Designing a minibinder for a Campylobacter homeodomain protein

The target is a homeodomain phBC6A51-type domain-containing protein from Campylobacter.

Target sequence: MTNAEIAKKLKIAEKTIYNWRKNRKELFEILELGIKIQESQKNIEYVNNTYKELINLYKKLNEKEQEYYITDIKARILKKEIDK

Starting minibinder: SKEDKVIKQFEQKGKNLINIVKKFKKQNPSEEEKLLFLLKAISILFSYFVNALAQLAKIADDNDDDDDKVDKYIDKALEAFYKGVIKIIPILS

Predicted structure:
């Protein structure tokens, strides 16, 4: 990640990030890894929040019911393509 | 000081996380469950550390603190981070 990207994410001076990268390499490596982990957690939360109701309803189904639902969606999409 | 408050809050979050890990272990989790929870716990500790560093850097910038003062608190945060790691891993290994 660039110094500007890190500074923007943390809302701190870019000079601080430059100094850490140059003079405190171990700290900087842990920091950069921590930021990447935070971004992965955000992506998971976004998916969960965006599709919360769908995910909760889907989880109440057993495996065969889940497969039936997915197959039904595929059939509906194919029908739309046929009816064009 | 504001920096002391940041360090104390980070240390407390680490202690709370360790207690959560201990409660999880008491539930007799499988080896797979232990590995997944360990990864989650370490990920949360990384997030606490990133936030603590950002707060310390902002306070230092706002106050025009000298580099030696800032480095002192960054070292305290790093020490607290490593202590969290060393305490969490053995609980779940």
């Amino acid at each position: 990640m660039t110094n500007a990207e890190i500074a923007k994410k943390l809302k701190i001076a870019e000079k601080t990030i430059y100094n850490w990268r140059k003079n405190r390499k171990e700290l900087f490596e842990i920091l950069e890894l921590g930021i990447k982990i935070q971004e992965s957690q955000k992506n998971i939360e976004y998916v969960n929040n965006t599709y919360k109701e769908l995910i909760n309803l889907y989880k109440k189904l057993n495996e065969k019911e889940q497969e039936y639902y997915i197959t039904d969606i595929k059939a509906r999409i194919l029908k739309k393509e046929i009816d064009k | 000081s504001k920096e002391d408050k940041v360090i104390k809050q980070f240390e407390q979050k680490g202690k709370n996380l360790i207690n959560i890990v201990k409660k999880f272990k008491k539930q007799n989790p499988s080896e797979e469950e232990k590995l997944l929870f360990l990864l989650k716990a370490i990920s949360i500790l990384f997030s606490y550390f990133v936030n603590a560093l950002a707060q310390l850097a902002k306070i230092a910038d706002d106050n025009d603190d000298d580099d030696d003062k800032v480095d002192k608190y960054i070292d305290k945060a790093l020490e607290a981070f490593y202590k969290g790691v060393i305490k969490i891993i053995p609980i779940l290994s």

All structures and binding outcomes here are computed predictions rather than measurements.

Q: In what direction, if any, would the binder substitution L53Y move predicted binding?

A: Sharply downward. In the starting design, our first parent, L53 sits on helix 2 against target L27 and L31. With tyrosine, no reliable complex is predicted, perhaps because a hydroxyl-tipped ring fits poorly between those leucines.

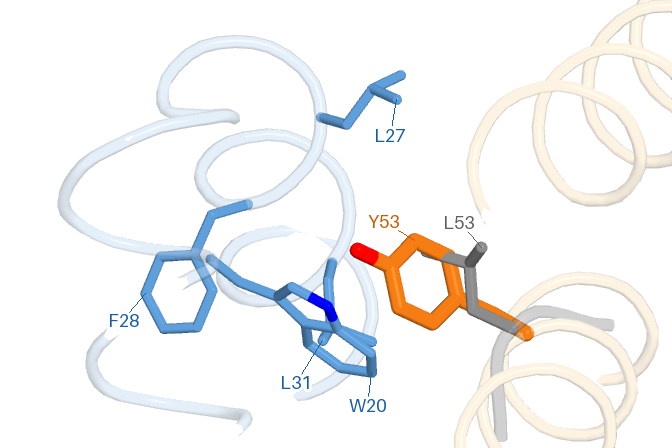
L53Y near target W20, L27, F28 and L31, with the old side chain gray, the new one orange and target residues blue. Dashes in these pictures mark polar contacts in a single prediction; the text goes by what most predictions agree on, which may be fewer bonds.

Q: Should I expect L53W to boost binding?

A: No, expect a steep decline. Tryptophan also leaves the binder without a dependable placement. Both large rings fare badly, suggesting that target L27 and L31 offer limited room. L53 stays.

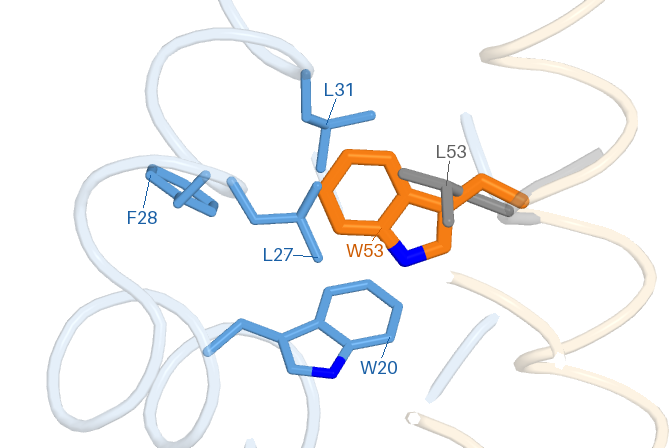
L53W beside target W20, L27, F28 and L31.

Q: Is complex formation favoured or disfavoured by L39H with D67P?

A: Favoured, in the prediction, and this candidate becomes the parent. Binder position 39, on helix 2, has no consistent target contact before or after. On helix 3, P67 just grazes target N19, where aspartate had no stable partner. These contacts do not explain the gain, and neither substitution can be credited alone.

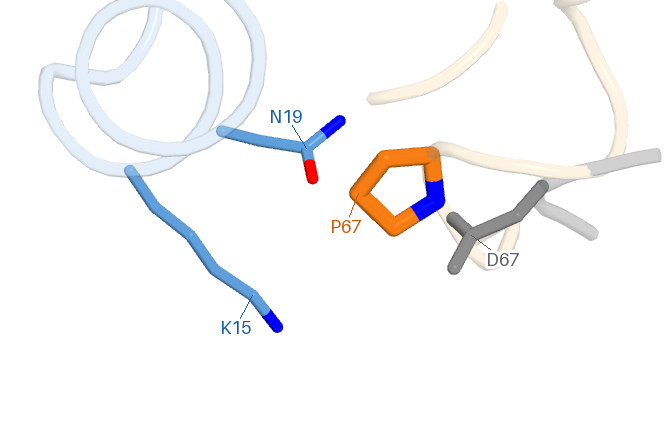
D67P with target K15 and N19.

Q: Which way would I44M with F46H move predicted binding?

A: Far downward, with no reliable complex. On binder helix 2, I44 only brushes target Q41, whereas F46 lies against target I30, L33, G34 and I37. Placing polar histidine on that hydrophobic patch is the likelier problem, though methionine may contribute.

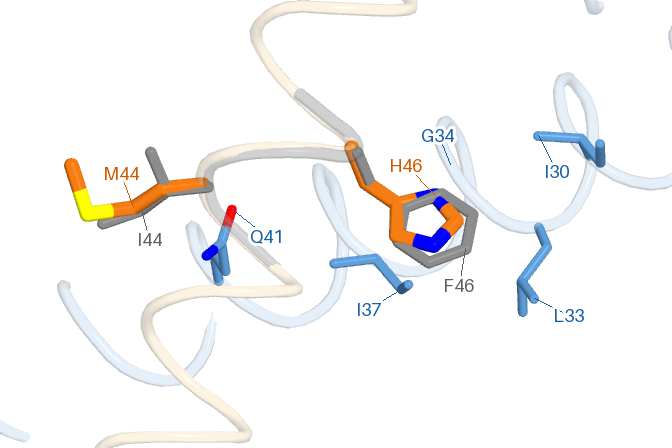
F46H and I44M, laid onto the parent's pose, near target I30, L33, G34, I37 and Q41.

Q: Should I expect a boost from L53F with L78F?

A: No, expect a large drop and an uncertain placement. Binder L53 loses its modelled packing against target L27 and L31, and L78, on helix 3, its light touch on target R24 and I30. Crowding at 53 would fit the earlier aromatic results, but either ring could be responsible.

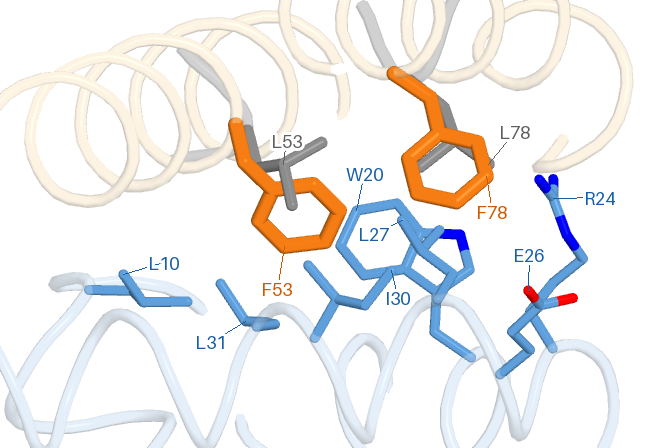
L53F and L78F among target W20, R24, L27, I30 and L31.

Q: Does K34R favour or disfavour complex formation?

A: Neither; predicted binding is about the same. This helix 2 position keeps its positive charge and has no lasting target contact with either side chain. The parent stands.

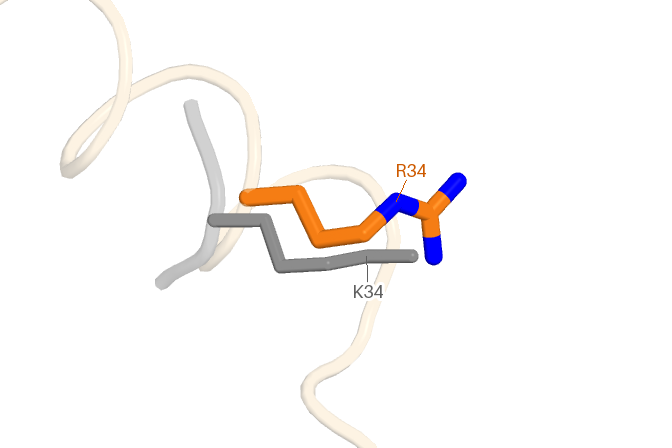
K34R, with no target residue close enough to draw.

Q: In what direction would A57F with L78E move predicted binding?

A: Steeply downward, leaving no credible pose. Binder A57, on helix 2, nestles against target I12 and W20, where a ring may not fit. L78E meanwhile puts a charge near target I30. This pair cannot separate the two effects.

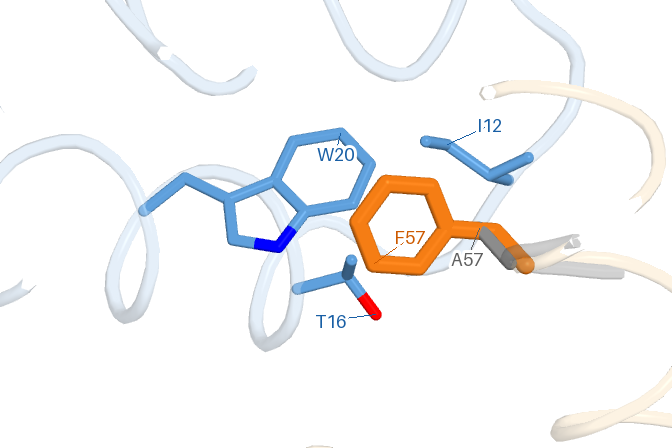
A57F, laid onto the parent's pose, near target I12, T16 and W20.

Q: Should I expect I44V with A57L to boost binding?

A: No, expect a severe decline, again without a reliable complex. Valine trims a binder residue that scarcely reaches target Q41, so suspicion falls on leucine, a bulkier hydrophobic group beside target I12 and W20. That remains an inference.

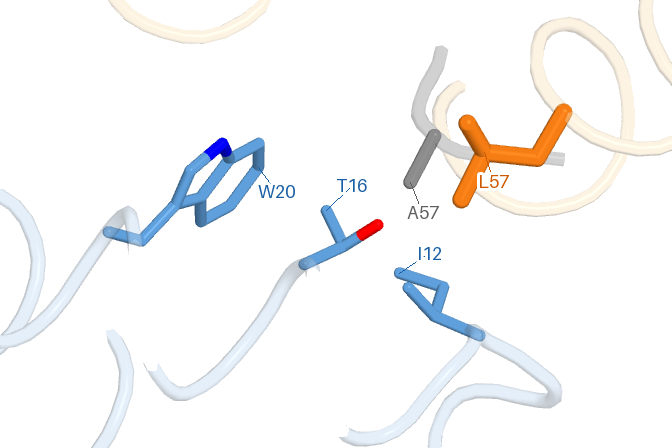
A57L beside target I12, T16 and W20.

Q: Is complex formation favoured or disfavoured by L78E alone?

A: Strongly disfavoured; the model finds no convincing pose. Binder L78 only grazes target R24 and I30, yet it matters. Glutamate might pair with the arginine, but a charge probably suits these partly hydrophobic surroundings poorly. Since L78E is so damaging alone, the earlier pair says little about A57F.

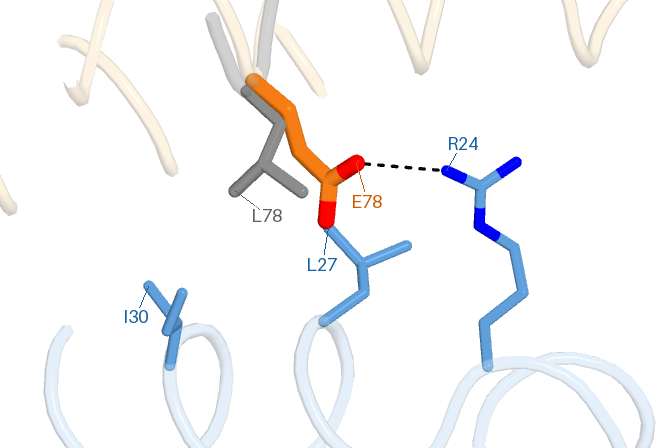
L78E with target R24, L27 and I30.

Q: Which way, if any, would A57D move predicted binding?

A: Sharply upward, making this candidate the parent. Where alanine lay against target I12 and W20, aspartate meets target T16 and hydrogen-bonds to it. A short polar side chain apparently offers something leucine cannot.

The binding pose also shifts. Binder H39, carried forward from earlier, now rests on target I37 and S40 and hydrogen-bonds to target Q41. Binder F46 leaves target I30, L33 and I37 and now lies against target L10, L31, G34 and Q38. The gain may therefore reflect the whole rearrangement.

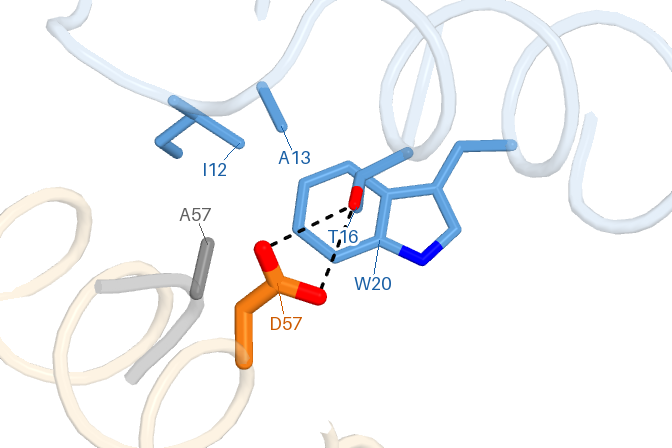
A57D among target I12, A13, T16 and W20.

Q: Should I expect A54S to boost binding?

A: No, expect essentially no change. This helix 2 position trades packing on target I12 for a hydrogen bond to the backbone of target K11. Binder D57 gains contact with target I12 and a hydrogen bond to the target's A13 backbone, while binder F46 loses target L10. The exchanges seem to cancel, and A54 stays.

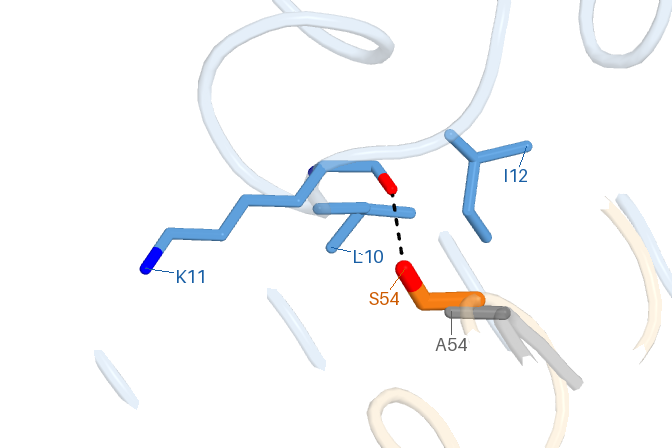
A54S near target L10, K11 and I12.

Q: Do K40S and L78N together favour or disfavour complex formation?

A: They heavily disfavour it in the model, which yields no dependable pose. Binder K40, on helix 2, lies against target Q41, with a backbone hydrogen bond between them. Binder L78 now brushes target E26 and I30. Serine may lose packing, and asparagine repeats the polar replacement of L78, but their shares are unknown.

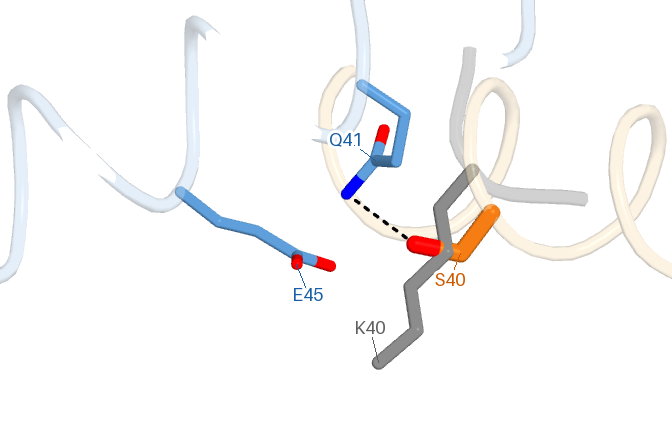
K40S with target Q41 and E45.

Q: In what direction would L53N, A54E and D71I move predicted binding?

A: Far downward, with no trustworthy complex. In the parent, L53 contacts target W20, A54 contacts target I12, and D71, on helix 3, forms a salt bridge and a backbone hydrogen bond with target R24. Two hydrophobic residues turn polar and a charged partner disappears, so any of the three could be costly.

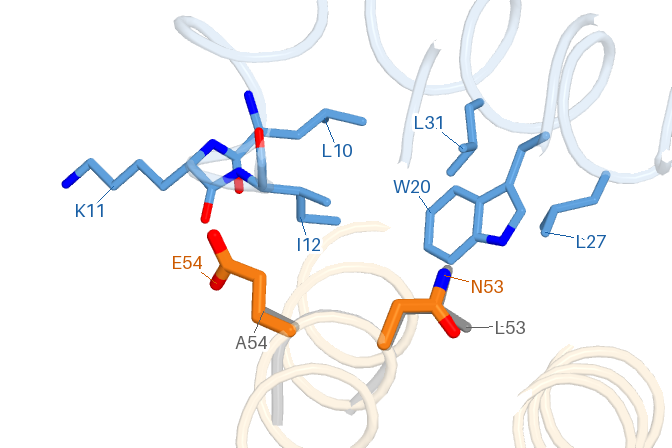
L53N and A54E, laid onto the parent's pose, near target L10, K11, I12, W20, L27 and L31.

Q: Should I expect S43Y with F46S to boost binding?

A: No, expect a large decline and no settled pose. Serine cannot cover the surface that binder F46 occupies across target L10, L31, G34 and Q38. Tyrosine at binder position 43, one helical turn away, may also crowd target Q41, which the small serine already touches.

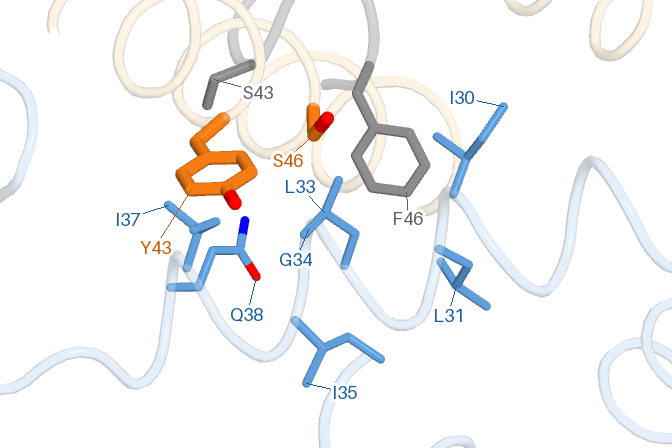
F46S and S43Y near target L31, G34, I35, I37 and Q38.

Q: Is complex formation favoured or disfavoured by L36Y, S47A and I74K?

A: Strongly disfavoured, with no reliable placement predicted. On binder helix 2, L36 only skims target Q41 and I44, and S47 skims target Q38. Binder I74, on helix 3, sits against target W20 and R24. Lysine there could repel the arginine, although nothing isolates that effect.

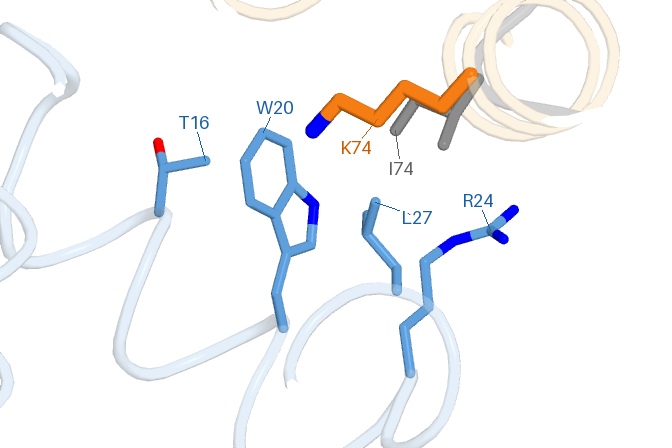
I74K, laid onto the parent's pose, beside target T16, W20, R24 and L27.

Q: Where, if anywhere, would I20S move predicted binding?

A: Nowhere; it stays roughly put. Position 20 lies on binder helix 1, and neither side chain engages the target consistently. The parent is retained.

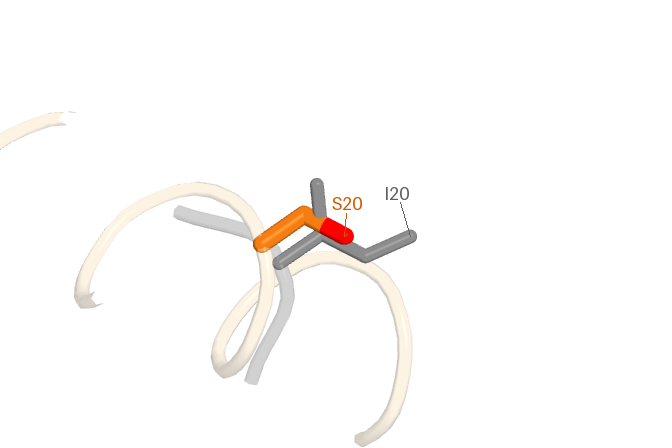
I20S, with no target residue near enough to show.

Q: Should I expect F46Y to boost binding?

A: No, expect a decline. Tyrosine keeps the packing on target L10, L31, G34 and Q38 and even adds a hydrogen bond to the target's L31 backbone. The contacts alone do not explain the loss; burying a hydroxyl may cost more than that bond returns. F46 stays.

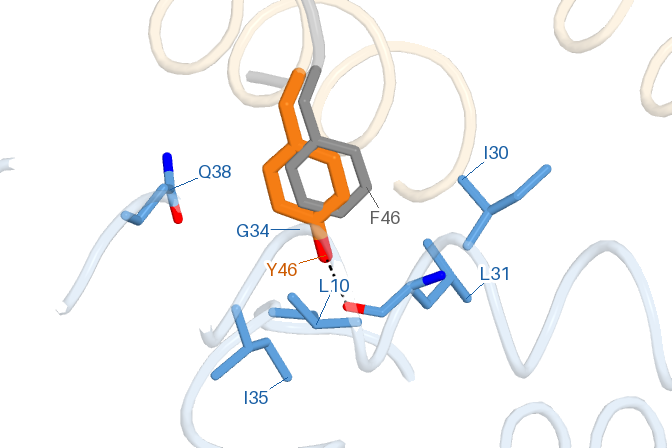
F46Y among target L10, I30, L31, G34, I35 and Q38.

Q: Do V50A, I74V and Y82K together favour or disfavour complex formation?

A: They are predicted to favour it, and all three are kept. On binder helix 2, V50 packed against target L10, whereas alanine only grazes target L10 and I12. Binder V74 preserves contact with target W20 and R24. On helix 3, Y82 hydrogen-bonded to target E26 and lay against it and target I30; lysine instead forms a salt bridge with that glutamate.

Elsewhere, binder I42 reaches target I37, binder D57 adds contact with target I12 and a hydrogen bond to the target's A13 backbone, and binder A54 loses target I12. Charge pairing and a closer fit may both help, but no single substitution can take the credit.

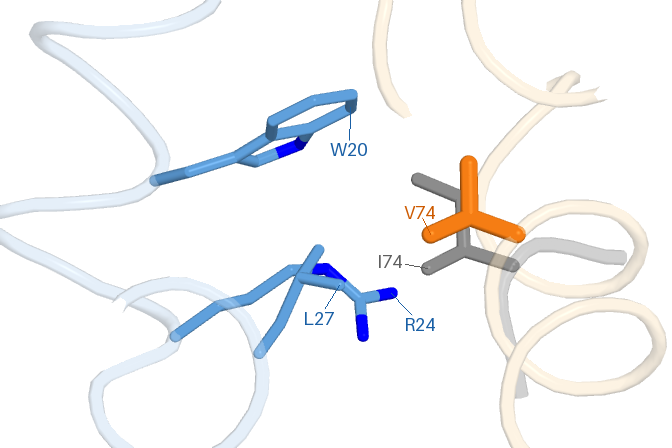
I74V beside target W20, R24 and L27.

This last candidate is the best overall. It carries L39H, V50A, A57D, D67P, I74V and Y82K, has a confidently modelled interface, and is predicted to bind far better than the starting design.

Final sequence: SKEDKVIKQFEQKGKNLINIVKKFKKQNPSEEEKLLFLHKAISILFSYFANALAQLDKIADDNDDDPDKVDKYVDKALEAFKKGVIKIIPILS

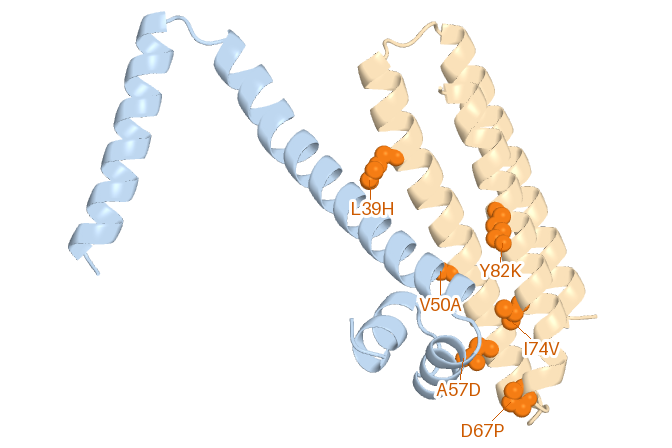
The final complex, with the target pale blue, the binder pale orange and side chains that differ from the start as orange spheres.

The predictions favour a hydrophobic centre on binder helices 2 and 3. Phenylalanine at 46 covers target L10, L31, G34, I35 and Q38, and F49 meets target L27 and L31. Leucines at 53 and 78 rest on target W20 and L27 respectively, V74 on target W20 and R24, and F81 on target I30.

Around that centre, they favour matched polar partners: binder D57 for target T16 and the A13 backbone, D71 and D75 for target R24, K82 for target E26, H39 for target Q41, and S47 for target Q38. Of these, only D57 is supported by a single substitution.

They argue against large aromatics at binder position 53, glutamate at 78 and tyrosine at 46. Less certainly, since the evidence comes from combined substitutions, they discourage small polar residues at 46, bulky hydrophobic ones at 57 and lysine at 74.